An aspartate in an Asp-Thr-Gly motif, the signature of its enzyme family, marked the site on this target, an aspartyl protease. The binder was an antibody Fv, altered one replacement at a time. All structures and binding effects here were computed predictions, with no experimental measurement behind them.

Target sequence: MGLLYIQGTVTGPTGEQDTLQFLLDTGVIYTVLPLETWRKIRLKPQRSICCRLSDGTVLARKVAECHIRVTQGNRSTPVVLGEQNDEALLGMVTLEELGMVMNILTRRIQPLRMIIA

Starting Fv: VH: DVQLQESGPSLVKPSQTLSLTCSVTGDSKSIRHISWIRKFPGNRLEYMGYVNYSGSTYYNPSLKSRISITRDTSKNQYYLDLNSVTTEDTATYYCANRSLAYWGQGTLVTVSA VL: DIVLTQSPATLSVTPGNSVSLSCRASQSVDDKLHWYQQKSHESPRLLIKAASFRNSGIPSRFSGSGSGTDFTLSINSVETEDFGMYFCQQGYSKNGTFGGGTKLEIK

Binder residues carry H: for the heavy chain or L: for the light chain, numbered sequentially along each rather than by an antibody scheme. Target residues, such as that aspartate, D25, have no prefix. Each design was made from, and compared with, the best so far: the working design.

## Design 1: L:S93P

Carrying L:S93P, the binder was predicted to form a weaker interaction with the target than the starting design did. The serine, in CDR-L3, had only grazed G2 and R107, yet with proline the complex could not be modelled reliably. Proline restricts the backbone, so it may have distorted a loop whose other residues touched the target.

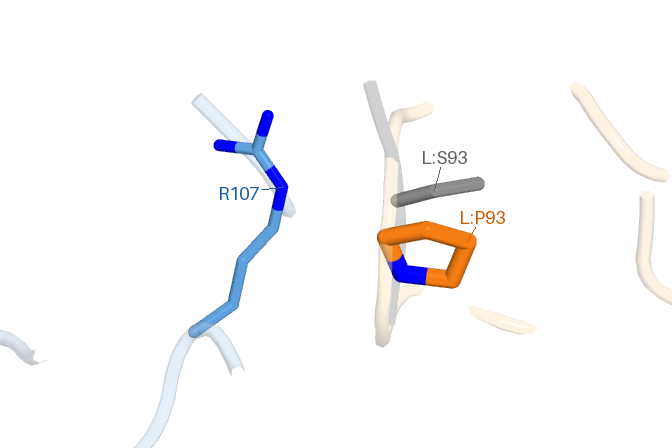
L:S93P near R107, with the old side chain in gray, the new one in orange and target residues in blue. Here and below, any dashes link polar atoms that lie close in one sampled model; the text follows the consensus of the predictions, so the two can differ.

## Design 2: H:S99I

The model said H:S99I weakened the interface severely. This CDR-H3 serine had hydrogen-bonded to E87, and the isoleucine variant had no dependable placement on the target. Isoleucine is bulkier and has no hydroxyl to offer a carboxylate, which suggested a need for a small hydrogen-bond donor here.

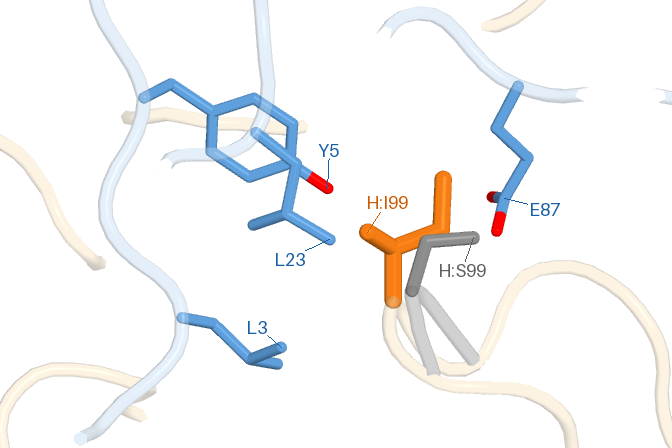
H:S99I laid onto the earlier design's pose, with L3, Y5, L23 and E87.

## Design 3: L:S93D

The predicted effect of L:S93D was stronger binding, and it entered the working design. The aspartate brushed G2 but gave up the serine's faint touch on R107, so local contacts did not explain the gain. Farther away, H:R71 formed a salt bridge with D55 and the backbone of H:S54 hydrogen-bonded to the target's S54. H:S30 left D86, but like-charge pairings also disappeared (H:R32 with R61, H:D72 with D55), which may have helped.

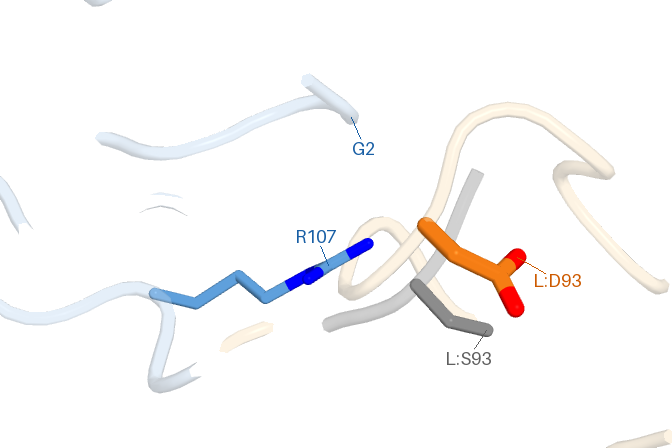
L:S93D with G2 and R107.

## Design 4: H:Y102H

With H:Y102H in place, predicted binding was about the same as for the working design, which kept its tyrosine. That residue, at the end of CDR-H3, had hydrogen-bonded to N85 at the start but by now only skimmed it. Histidine made no lasting contact, and apparently there had been little to lose.

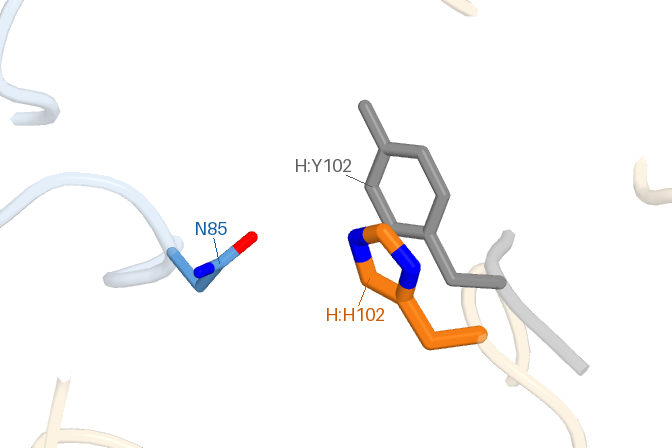
H:Y102H beside N85.

## Design 5: L:K32N

The L:K32N variant was computed to bind more strongly than the working design, and it took over that role. Both lysine and asparagine at this CDR-L1 position rested against L4, so the contacts alone gave no reason. A shorter, uncharged side chain may simply have been easier to accommodate beside a leucine.

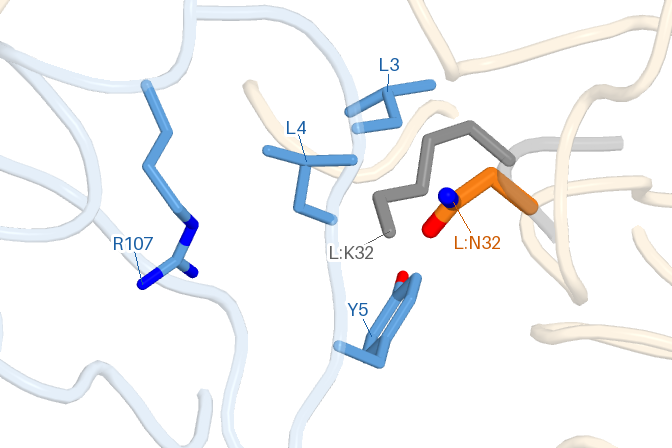
L:K32N with L3, L4, Y5 and R107.

## Design 6: L:Y92K

Carrying L:Y92K, the binder formed a stronger modelled interaction, and the lysine was kept alongside L:D93 and L:N32. In the working design, this CDR-L3 tyrosine had lain lightly against L4 and R108; lysine retained only the touch on L4. No new contact accounted for the improvement, though shedding a large ring that did little may have eased the fit.

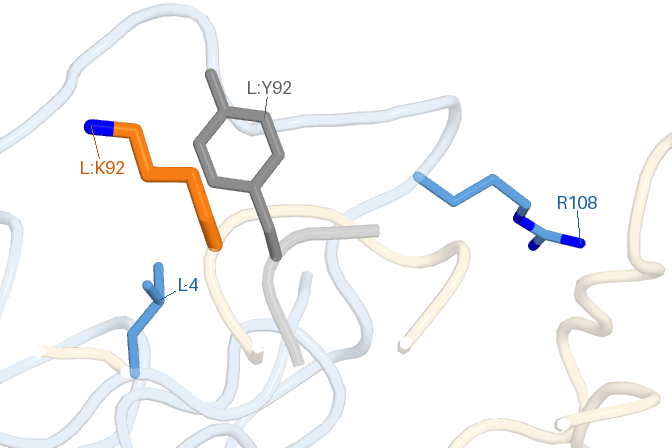
L:Y92K near L4 and R108.

## Design 7: H:R98P

According to the model, H:R98P greatly weakened the interface. The CDR-H3 arginine had formed a salt bridge with D25, hydrogen-bonded to the backbones of G2 and L24, and lain along L23, while its own backbone bonded to E87. Proline merely leaned on E87; the binder moved, and H:I31 lost L53. Without arginine's reach, charge and hydrogen-bond donors, the loop seemed to have lost its anchor.

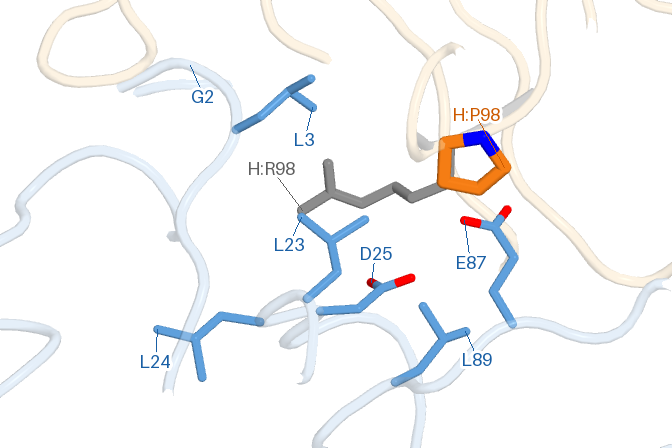
H:R98P among G2, L23, L24, D25 and E87.

## Design 8: L:K94M

The expected effect of L:K94M was weaker binding, so the lysine stayed. Methionine preserved this CDR-L3 position's contact with M1 and added R107. Across the interface, H:S30 picked up N85, but H:I31 left L53 and the backbones of H:R98 and H:S99 lost their hydrogen bonds to E87. The extra local contact may have come at the expense of the heavy chain's fit.

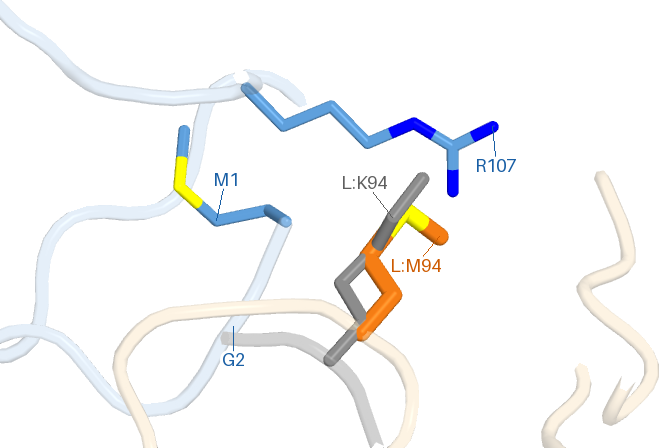
L:K94M with M1, G2 and R107.

## Design 9: H:S99D

With H:S99D in place, predicted binding was far weaker than for the working design. The serine had held E87 through both its side chain and its backbone, whereas the aspartate variant yielded no trustworthy complex. Aspartate would set a negative charge beside a glutamate and, like isoleucine, could not supply serine's hydroxyl donor.

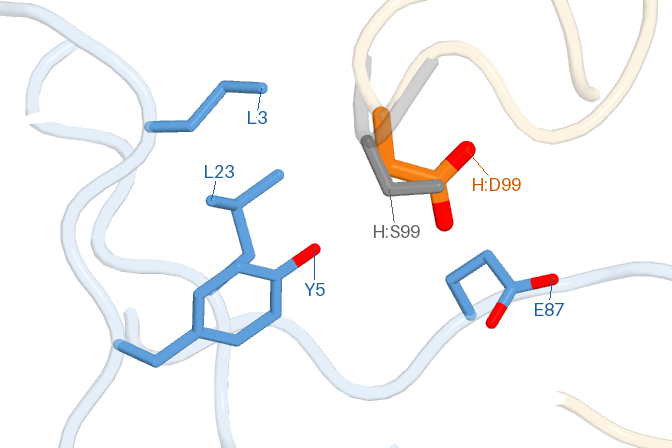
H:S99D with L3, Y5, L23 and E87.

## Design 10: H:K29L

The H:K29L variant was predicted to bind much less strongly than the working design. Lysine, in CDR-H1, had scarcely reached L59. Leucine nestled against V32, C51, R61 and D86 and bonded to D86 through its backbone, while H:S28 and H:S30 found hydrogen bonds to D86 and E87, respectively. But the binder had repositioned, taking H:I31 off L53 and H:Y53 off D25 and V28. The new hydrophobic patch apparently did not make up for that displacement.

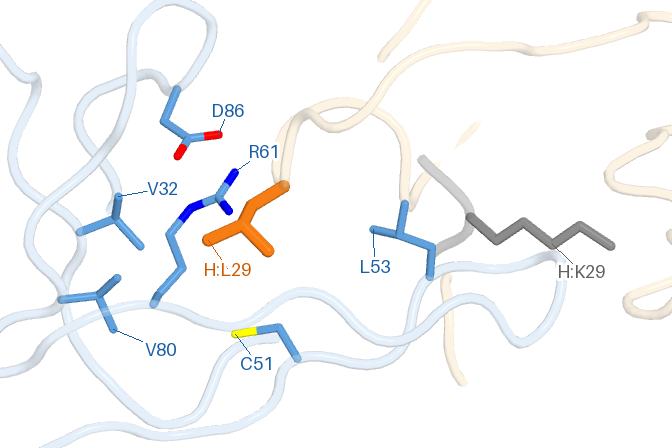
H:K29L with V32, C51, R61 and D86, the old binder laid onto the new pose.

## Design 11: L:F53Y

Carrying L:F53Y, the binder roughly matched the working design's predicted interaction, and phenylalanine was retained. Either ring at this CDR-L2 position lay against Q21. Tyrosine's hydroxyl gained no hydrogen bond to the target, so the shared ring probably did the work.

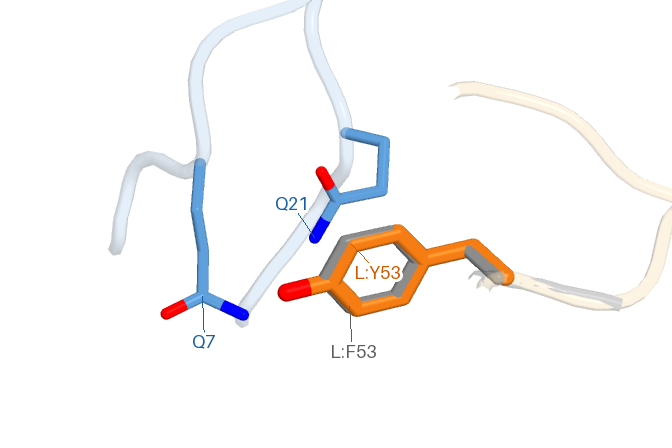
L:F53Y beside Q7 and Q21.

## Design 12: H:L100F

The model said H:L100F weakened the interface substantially. Phenylalanine met the target's L3, just as the CDR-H3 leucine had. H:D27 and H:S30 gained contacts with N85, but H:I31 lost L53 and the H:R98 backbone let go of E87. Although both side chains are hydrophobic, the broad, rigid ring may have been too much for the space.

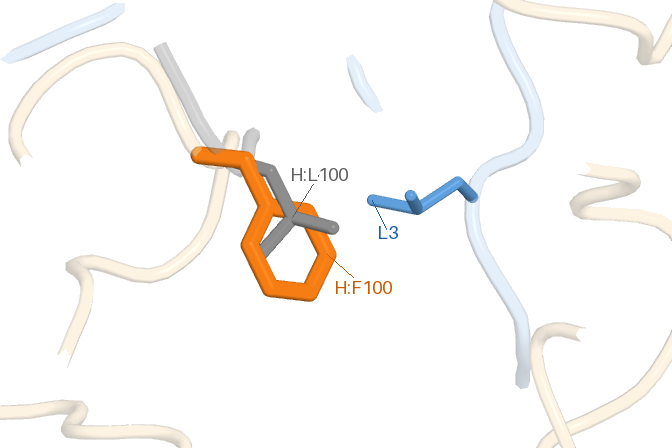
H:L100F against L3.

## Design 13: L:N32F

The predicted effect of L:N32F was much weaker binding. Phenylalanine still touched L4, as asparagine had, but the binder settled differently. H:K29 and H:S30 reached E83 and D86, while H:I31 lost L53, H:Y53 lost D25 and L89, and H:R32 came near the like-charged R61. Together with the earlier lysine result, this suggested that a compact side chain suited the spot better than a hydrophobic match for L4.

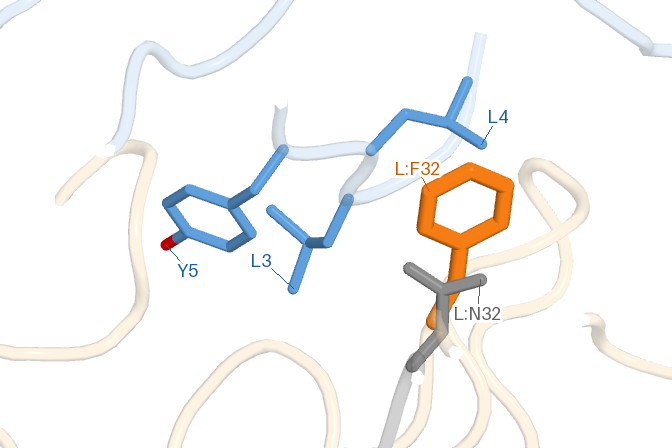
L:N32F with L3, L4 and Y5.

## Design 14: L:K94I

With L:K94I in place, computed binding fell far below that of the working design. Like methionine, isoleucine kept lysine's contact with M1 and added R107. This time the binder slid: H:S30 met Q84 and N85 and H:R32 met L59, but H:I31 parted from L53 and H:Y53 from D25 and L89. Both hydrophobic replacements pointed to a preference for lysine's charged tip, and isoleucine's branching may have added strain.

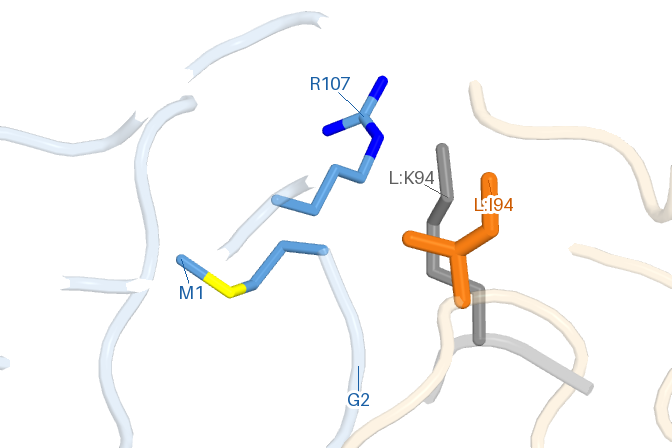
L:K94I with M1, G2 and R107.

## Design 15: L:G91P

The L:G91P variant was expected to bind far less strongly than the working design. This CDR-L3 glycine had made a backbone-to-backbone hydrogen bond with the target's L3; with proline, the model found no convincing way to seat the binder. Proline lacks both glycine's flexibility and its amide hydrogen, and either loss could have spoiled so close an approach.

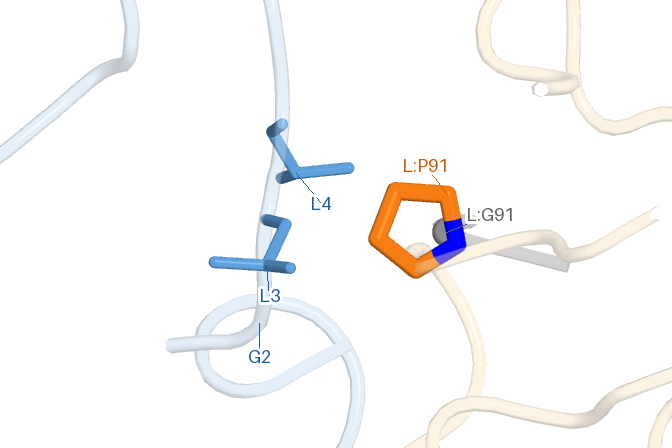
L:G91P near G2, L3 and L4.

## Design 16: L:N32Y

Carrying L:N32Y, the binder had a weaker predicted interaction than the working design. Tyrosine maintained asparagine's contact with L4. H:K29 gained a salt bridge with E83 and H:S30 reached D86, but H:I31 came off L53, and the H:R98 and H:S99 backbones released E87. Bulk again looked like the problem, though the contacts did not establish why tyrosine cost less than phenylalanine.

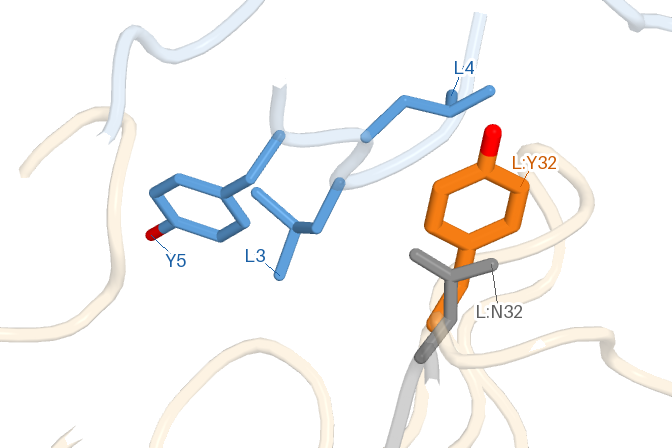
L:N32Y with L3, L4 and Y5.

## Design 17: H:R98K

The model said H:R98K weakened the interface sharply. Lysine lay against L23 and D25 but reproduced neither arginine's salt bridge nor its hydrogen bonds to G2, L24 and E87. The binder shifted, gaining an H:K29 salt bridge with E83 while H:I31 and H:Y53 lost contacts and H:R32 approached R61. Positive charge alone seemed insufficient: arginine's flat guanidinium group can bond in several directions at once, in a way neither lysine nor proline can.

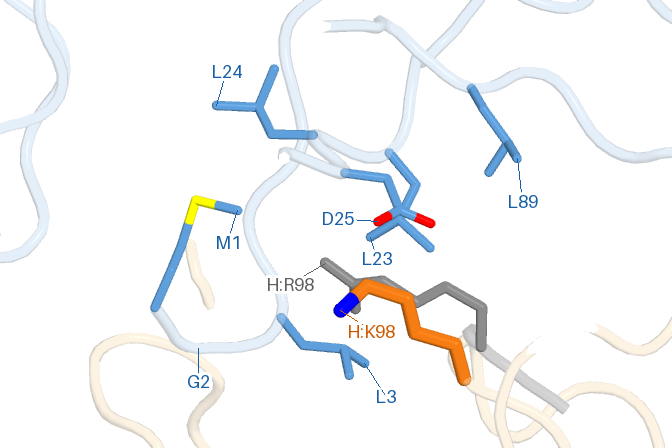
H:R98K among G2, L23, L24 and D25.

## The overall best

Design 6 finished on top, combining L:S93D, L:K32N and L:Y92K. Its predicted binding was far stronger than that of the starting Fv, and its interface was modelled with confidence.

Final Fv: VH: DVQLQESGPSLVKPSQTLSLTCSVTGDSKSIRHISWIRKFPGNRLEYMGYVNYSGSTYYNPSLKSRISITRDTSKNQYYLDLNSVTTEDTATYYCANRSLAYWGQGTLVTVSA VL: DIVLTQSPATLSVTPGNSVSLSCRASQSVDDNLHWYQQKSHESPRLLIKAASFRNSGIPSRFSGSGSGTDFTLSINSVETEDFGMYFCQQGKDKNGTFGGGTKLEIK

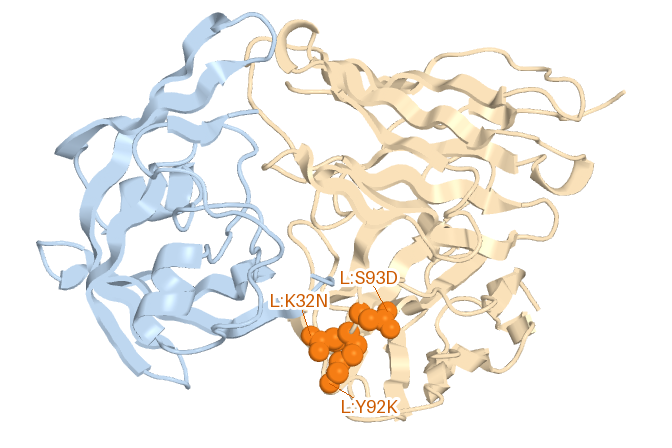
The whole final complex, with the target in pale blue, the binder in pale orange and the side chains changed from the start as orange spheres.

## What this target wants

The predictions favored a CDR-H3 with arginine at H:98 to engage D25 and the nearby backbone, a small hydroxyl side chain at H:99 for E87, and leucine rather than an aromatic ring at H:100 against L3. Around that core, designs predicted to be weaker repeatedly lost the contact of H:I31 with L53, and often those of H:Y53 near D25, although neither position was itself replaced.

Along the target's N-terminal stretch, the predictions favored glycine at L:91, compact and neutral asparagine at L:32, and lysine at L:94. At the margin they preferred L:K92 and L:D93, for reasons the local contacts left unclear. L:53 accepted phenylalanine or tyrosine, and H:102 tyrosine or histidine.

They argued against proline at L:91, L:93 or H:98, even a conservative lysine at H:98, bulk or negative charge at H:99, rings at L:32, and hydrophobic replacements for H:K29 or L:K94. Added contacts were a poor guide to predicted binding when they came with the loss of the heavy chain's existing hold.